# Mutating a minibinder against fructose-like phosphotransferase enzyme IIB component 2

The target is fructose-like phosphotransferase enzyme IIB component 2, from Bacillota.

Target sequence: MNIIAVTSCATGIAHTYMAATAIKKACRKKGYTCKVEMQGALGIEHELCVKDIEEADMIIFANDVGVLKSQRFEGYEDKIKHTNPHKVVKDPNSIFE

Starting binder sequence: MSFSELFRAFFSGEEEPSEEMRRELRRRLRNDDRFAEEFGIEMYIYILEKGEDPEKLRELREKAEEFLEELEREIPNPDFLEIVRAIQEVLQ

In silico complex, binder last:
């Protein structure tokens, strides 16, 4: 499966990175491919392109603030699982529940 | 002492850190917020990677519990403290 995610945390950059790391780890354990975009005070890192979104089997929004450039995901709502960065950090496998 | 040397000494598991290294790490964590946040993130990543194995997770919990409690009491950086608490939750 091709998994993509967006992490964004009001608490700070550390939780954004930790959530991204947790998602990548959980995907690797399942043998899934994974790309994670991080949004924070420094802007967007590892930005997902249109092809990444089109090819994704599952999209994870691990955010507690609004997702920047959210128009990219219009039409893909059925693939989006909503969660938050704090839950993902504490229980990475919850992204598959 | 470099970030790489301190991180390796505390988390590679090859050698016990000296008392001087323990004091230097706490000094850096207390006085350098950027270092503290980076060290915390790398700690979390390391524990997440090693913790895939339940036996390793138990070993990490036993080794790290007192150390993390000491850091929680001594280091004032709130972003670092959130990382420490997240690590403690993973280790439970």
């Amino acid at each position: 499966m091709n998994i993509i995610a967006v992490t964004s945390c009001a608490t700070g950059i550390a939780h954004t990175y930790m959530a991204a790391t947790a998602i990548k780890k959980a995907c690797r354990k399942k043998g899934y491919t994974c790309k994670v975009e991080m949004q924070g005070a420094l802007g967007i890192e590892h930005e997902l392109c249109v092809k990444d979104i089109e090819e994704a089997d599952m999209i994870i929004f691990a955010n507690d603030v609004g997702v920047l450039k959210s128009q990219r995901f219009e039409g893909y709502e059925d693939k989006i699982k909503h969660t938050n960065p704090h839950k993902v950090v504490k229980d990475p496998n919850s992204i598959f529940e | 002492m470099s970030f790489s040397e301190l991180f390796r000494a505390f988390f590679s598991g090859e050698e016990e850190p000296s008392e001087e290294m323990r004091r230097e790490l706490r000094r850096r964590l207390r006085n350098d917020d950027r270092f503290a946040e980076e060290f915390g993130i790398e700690m979390y990543i390391y524990i997440l990677e090693k913790g895939e194995d339940p036996e390793k997770l138990r070993e990490l919990r036993e080794k790290a519990e007192e150390f993390l409690e000491e850091l929680e009491r001594e280091i004032p950086n709130p972003d670092f403290l959130e990382i420490v608490r997240a690590i403690q939750e993973v280790l439970q």

All structures and binding outcomes here are computed predictions, not measurements.

## I83L

Q: Binder I83, in helix 5, becomes its isomer leucine. Its contacts are unknown, because the starting design has no reliable placement on the target. Is I83L predicted to compromise binding?

A: Yes, predicted binding is compromised. The variant cannot be placed reliably either, so contacts offer no explanation.

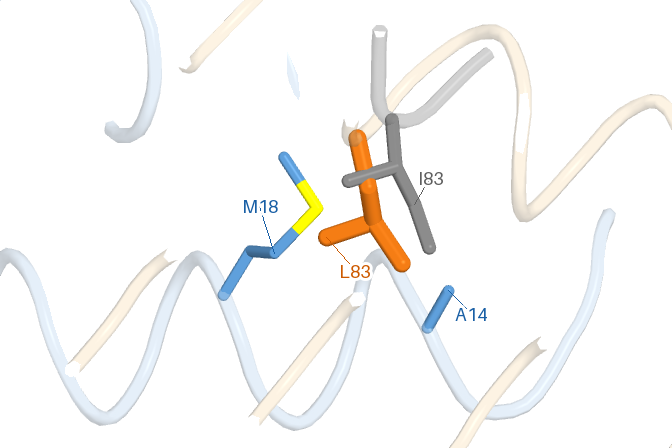
I83L, with the old side chain in gray, the new one in orange and target A14 and M18 in blue. Here and below, any dashes link polar atoms that lie close in one sampled model; the text goes by what most predictions agree on, which may be fewer bonds.

## I45Y

Q: Binder I45, in helix 3 and without known partners, becomes a larger, aromatic tyrosine. Is predicted binding lost with I45Y?

A: Yes, modelled binding declines. The docking remains uncertain, and so does the cause.

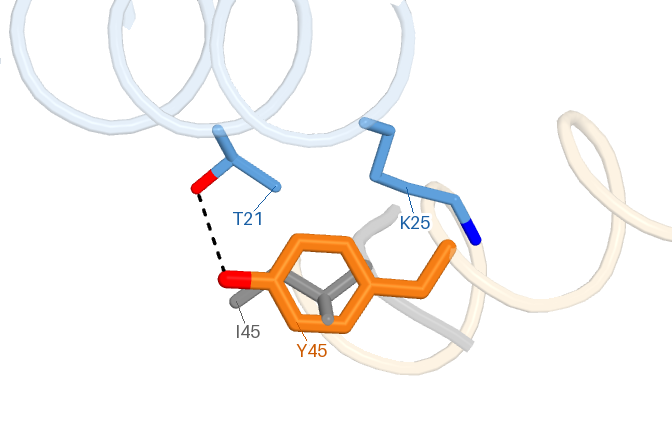
I45Y with target T21 and K25.

## L48D

Q: Binder L48, also in helix 3 with unknown contacts, becomes a short, negative aspartate. Is the L48D variant expected to hold the target more tightly?

A: Seemingly not; its predicted grip loosens, with no dependable structure to show why.

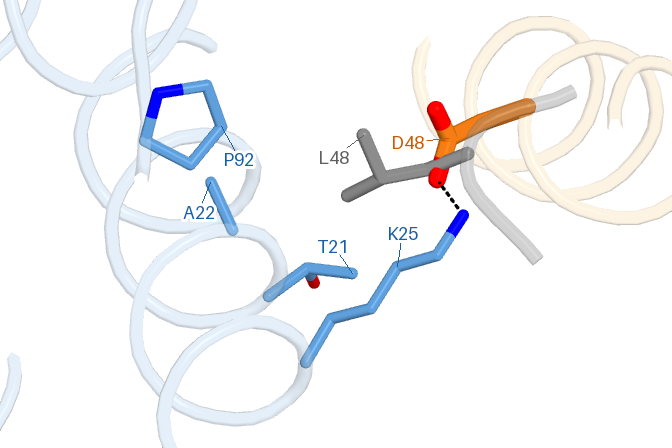
L48D with target T21, A22, K25 and P92.

## L48K

Q: The same binder leucine becomes a positive lysine. If L48K were the only difference from the parent sequence, would predicted binding remain the same?

A: No, it would be expected to decrease. Contacts are unresolved, but since both charges fare worse, this position may prefer a nonpolar side chain.

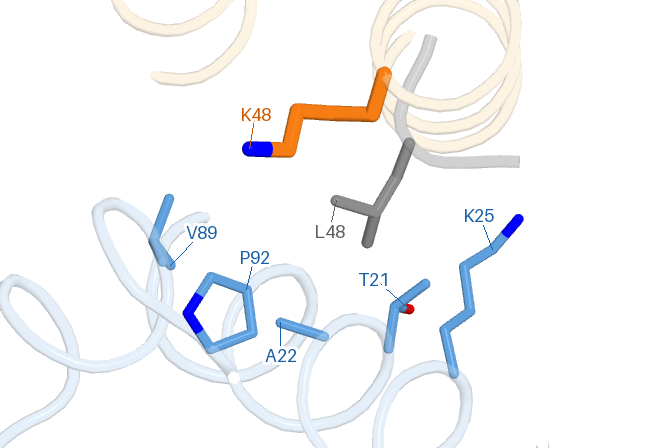
L48K with target T21, A22, K25, V89 and P92.

## I83A

Q: Binder I83, whose partners are undetermined, shrinks to alanine. Tell me if I83A compromises modelled binding.

A: No, predicted binding is about unchanged, and the parent sequence stays. Without a trustworthy complex, it is unclear why alanine is tolerated when leucine is not.

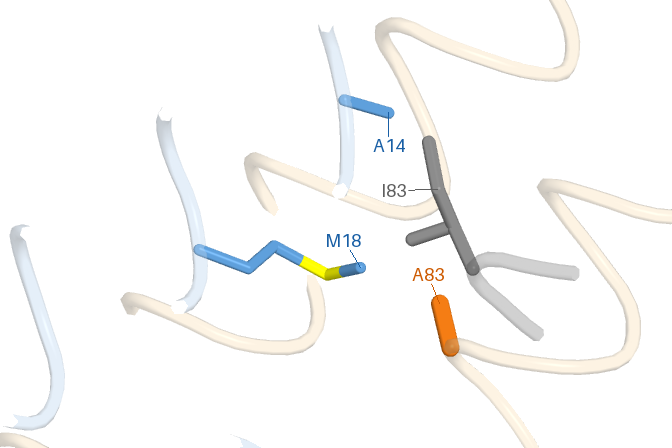
I83A with target A14 and M18.

## Y44M

Q: Binder Y44, in helix 3 with no established contacts, trades its ring for a flexible methionine. Is computed binding lost with Y44M?

A: Yes, predicted binding declines. The ring or its hydroxyl may matter, but the placement is too uncertain to tell.

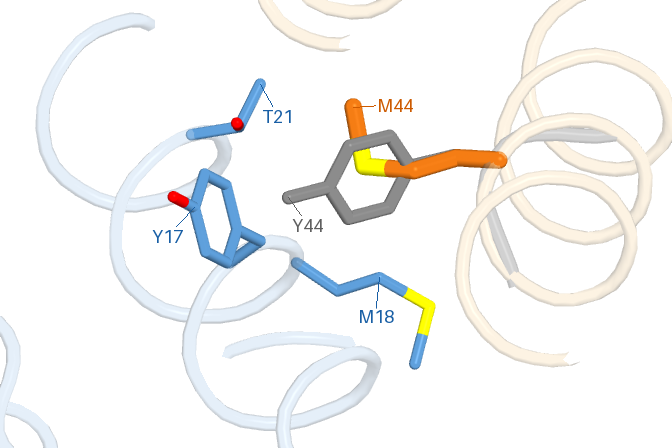
Y44M with target Y17, M18 and T21, the old binder superimposed on the new pose.

## L48Y

Q: Binder L48, its neighbors on the target still unknown, becomes tyrosine. Does the L48Y variant hold on more tightly in the prediction?

A: Seemingly not; its modelled grip loosens. No contacts can be assigned, though the results at this position suggest that leucine suits it better than a charge or a bulky polar ring.

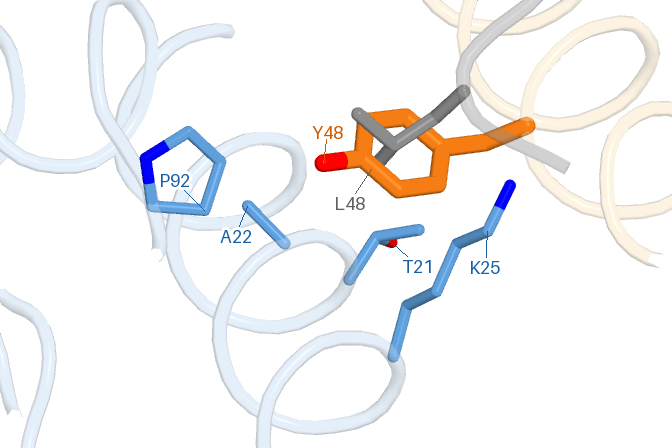
L48Y with target T21, A22, K25 and P92.

## Y44D/E52Y

Q: In binder helix 3, Y44 becomes aspartate and E52 becomes tyrosine; neither has known contacts. With only Y44D/E52Y changed, would predicted binding remain the same?

A: No, computed binding would decrease. The complex stays unresolved, and the two mutations' effects cannot be separated.

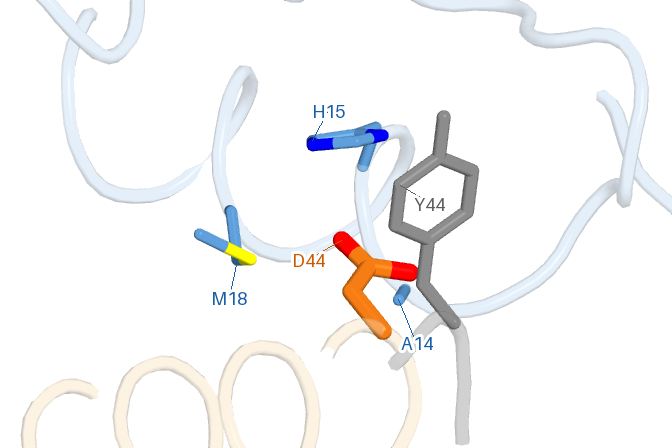
Y44D with target A14, H15 and M18, the old binder superimposed on the new pose.

## E37L

Q: Binder E37, a helix 3 glutamate with no assignable partner, becomes a hydrophobic leucine. Tell me if E37L compromises predicted binding.

A: It doesn't; it greatly strengthens modelled binding. The binder now docks convincingly, with L37 against target Y17. Leucine probably covers that aromatic ring without the cost of burying a charge. This variant becomes the parent sequence.

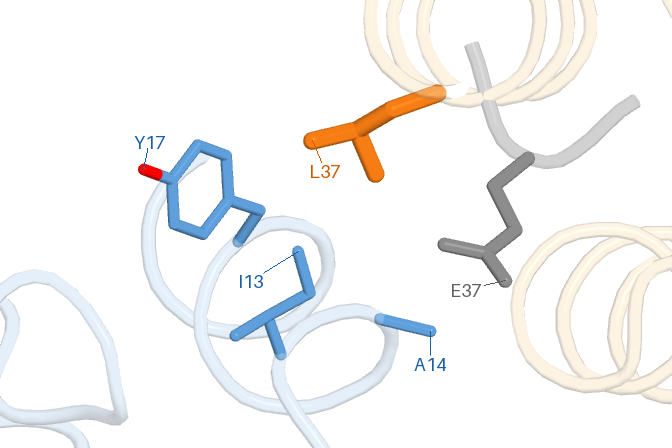
E37L with target I13, A14 and Y17.

## I41V

Q: Binder I41, in helix 3, rests against target Y17 and M18. Valine is one carbon smaller. Is predicted binding lost with I41V?

A: Yes, computed binding declines. V41 touches target T21 instead, and giving up the Y17 and M18 contacts is the likely cost.

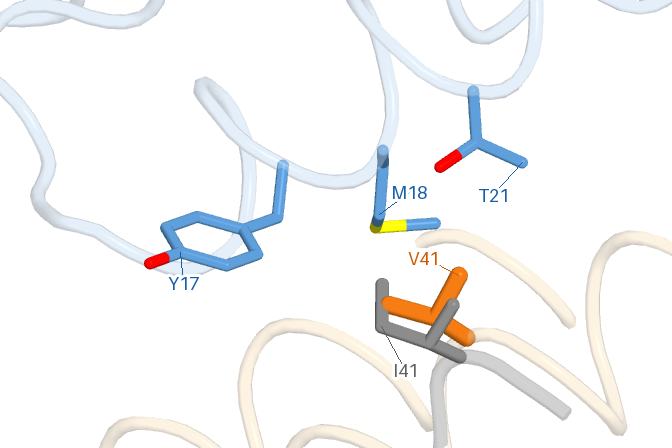
I41V with target Y17, M18 and T21.

## L37Y/N77D

Q: Binder L37 lies against target Y17, while N77, in a binder loop, has no consistent target contact. Is the L37Y/N77D variant predicted to hold on more tightly?

A: Seemingly not; its modelled grip loosens sharply, and its placement becomes unreliable. Tyrosine may be too bulky beside target Y17, but N77D could also contribute.

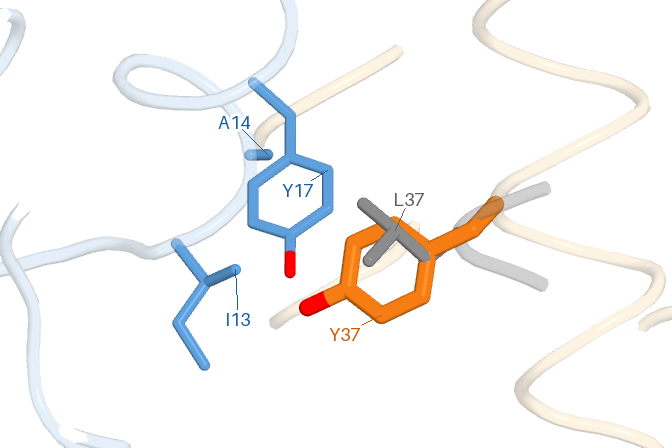
L37Y with target I13, A14 and Y17.

## I45F/A86L

Q: Binder I45 touches target T21, and binder A86, in helix 5, touches target M18. Both become larger hydrophobic residues. If I45F/A86L were the only difference from the parent sequence, would predicted binding remain the same?

A: No, it would be expected to increase. F45 spreads across target M18, T21, A22 and K25, L86 stays on M18, and binder I41 adds T21. Binder Y44 leaves target A22, while target K25 loses its packing with binder L48 and its salt bridge with binder E52. Broader nonpolar coverage plausibly outweighs these losses, though this variant alone cannot divide the credit. Both mutations carry forward.

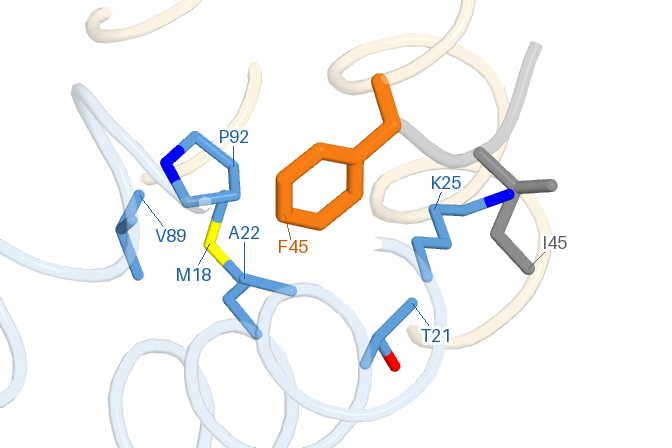
I45F with target M18, T21, A22, K25, V89 and P92.

## F45I

Q: Binder F45, which spans target M18, T21, A22 and K25, reverts to isoleucine while L86 stays. Does F45I compromise modelled binding?

A: Yes, predicted binding is severely compromised. I45 reaches only target T21, and binder L48 loses target P92. New contacts from binder Y44 to target T21 and A22, and from binder E82 to target A14, do not compensate. This isolates the value of phenylalanine, which probably lies in its broad nonpolar face. The earlier I45Y may suffer from its hydroxyl or from its different parent sequence.

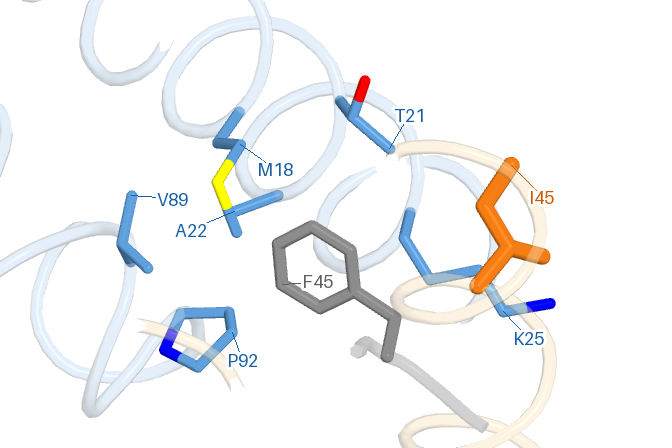
F45I with target M18, T21, A22, K25, V89 and P92.

## L86K

Q: Binder L86, which sits against target M18, becomes lysine. Is predicted binding lost with L86K?

A: Yes, modelled binding declines. Yet K86 keeps target M18 and both touches and hydrogen-bonds to target H15. Binder F45 also gains target P92, and binder E49 forms a salt bridge with target K29. These gains do not explain the decline; partly burying a charge may cost more than they return.

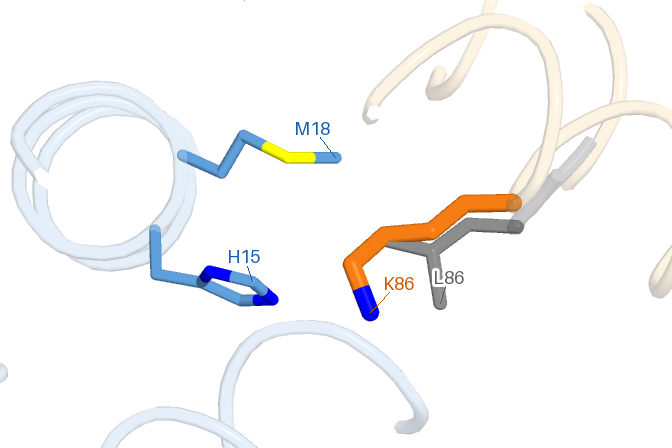
L86K with target H15 and M18.

## Y44V

Q: Binder Y44 nestles against target M18 and V89 and hydrogen-bonds to the V89 backbone. Valine is small and nonpolar. Is the Y44V variant expected to hold on more tightly?

A: Seemingly not; its predicted grip loosens greatly, and it no longer docks reliably. Valine presumably lacks the reach for that packing, and its side chain cannot hydrogen-bond.

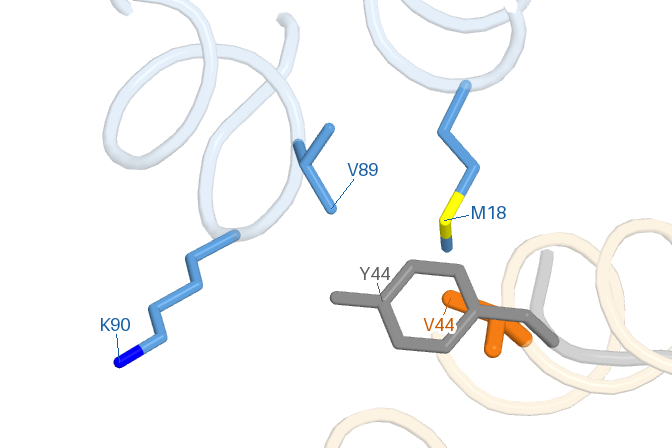
Y44V with target M18, V89 and K90, the variant superimposed on the earlier design's pose.

## R34V

Q: Binder R34, in helix 3, leans on target Y17. If the shorter, uncharged side chain of R34V were the only change, would predicted binding remain the same?

A: Yes, computed binding would stay about the same. V34 makes no lasting target contact, so arginine's packing appears dispensable. The parent sequence keeps R34.

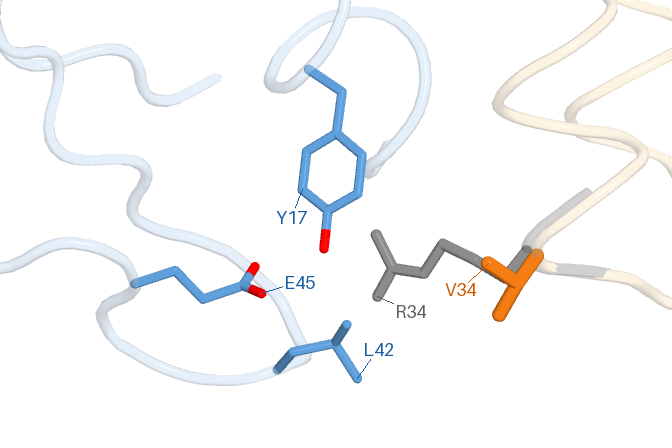
R34V with target Y17, L42 and E45.

## E82Q

Q: Binder E82, in helix 5, lies against target H15. Glutamine has a similar shape without the charge. Tell me if E82Q compromises predicted binding.

A: No, modelled binding is essentially intact. Q82 only grazes target T11, A14 and H15, suggesting that neither the charge nor close packing matters much here. The parent sequence keeps E82.

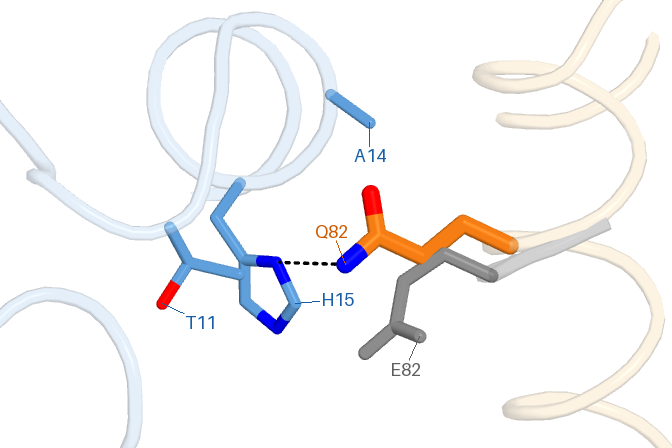
E82Q with target T11, A14 and H15.

## Y44Q

Q: Binder Y44, which contacts target M18 and V89 and hydrogen-bonds to the latter's backbone, becomes a polar glutamine. Is computed binding lost with Y44Q?

A: Yes, predicted binding declines steeply, and the docking becomes uncertain. Glutamine can hydrogen-bond, while methionine and valine offer nonpolar surface, yet none replaces tyrosine. The site probably favors a rigid ring and a polar tip together.

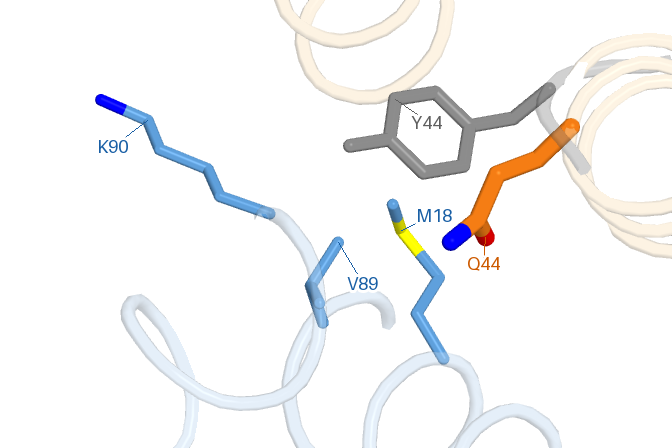
Y44Q with target M18, V89 and K90.

## I41T

Q: Binder I41 now touches target Y17, M18 and T21. Threonine is also branched, but smaller and with a hydroxyl. Is the I41T variant predicted to hold on more tightly?

A: Seemingly yes; its modelled grip tightens. T41 keeps the same partners, binder F45 adds target P92, and salt bridges join binder R34 to target E45 and binder E49 to target K29. Helix 3 may settle more favorably. Since the similarly sized valine fares worse in an earlier parent sequence, the hydroxyl or the changed surroundings probably matter beyond size. I41T is kept.

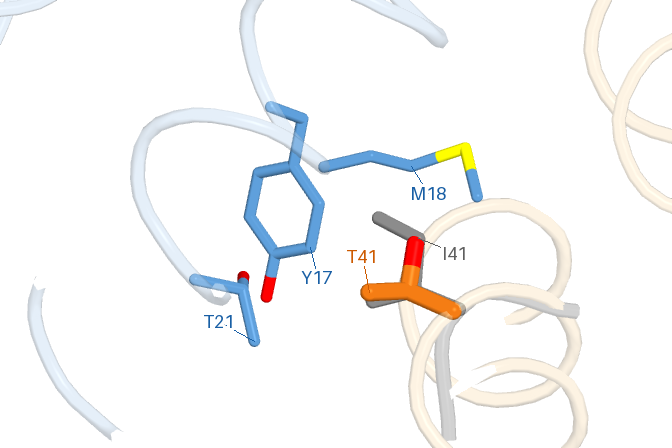
I41T with target Y17, M18 and T21.

## E37L/I41T/I45F/A86L

The best design overall combines these four mutations and is predicted to bind far better than the start, with a well-defined interface.

Final binder sequence: MSFSELFRAFFSGEEEPSEEMRRELRRRLRNDDRFALEFGTEMYFYILEKGEDPEKLRELREKAEEFLEELEREIPNPDFLEIVRLIQEVLQ

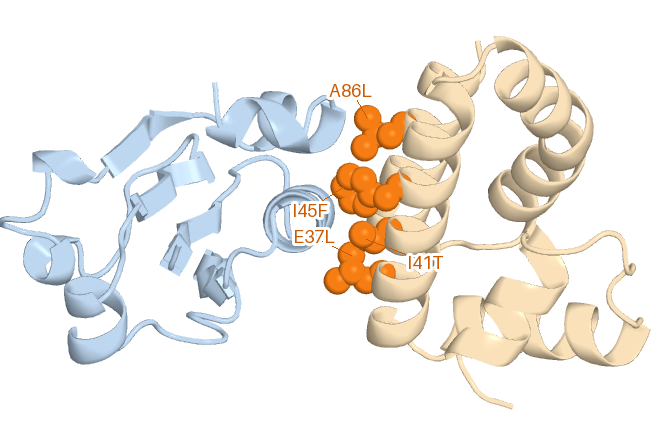
The whole final complex, with the target pale blue, the binder pale orange and side chains that differ from the start as orange spheres.

## What this target wants from a binder

The predictions favor a largely nonpolar face on binder helix 3, covering the target around Y17, M18 and T21. They favor leucine at binder position 37 against target I13, A14 and Y17; tyrosine at 44 against target M18 and V89, with a hydrogen bond to the V89 backbone; and phenylalanine at 45, reaching from target M18 to P92. At binder position 41, threonine is preferred to isoleucine, at least alongside F45 and L86.

Binder L48 extends this face to target P92. From helix 5, I83 and L86 meet target M18, although A86L has no demonstrated benefit alone. Binder R34, E42 and E49 form salt bridges with target E45, K25 and K29, respectively, but no variant isolates their worth. Binder positions 34 and 82 tolerate the mutations tried.

The predictions discourage charge at binder positions 37, 48 and 86, replacing Y44, and returning F45 to isoleucine. Even conservative mutations such as I41V and I83L can weaken predicted binding, and added contacts, as with L86K, do not guarantee a gain.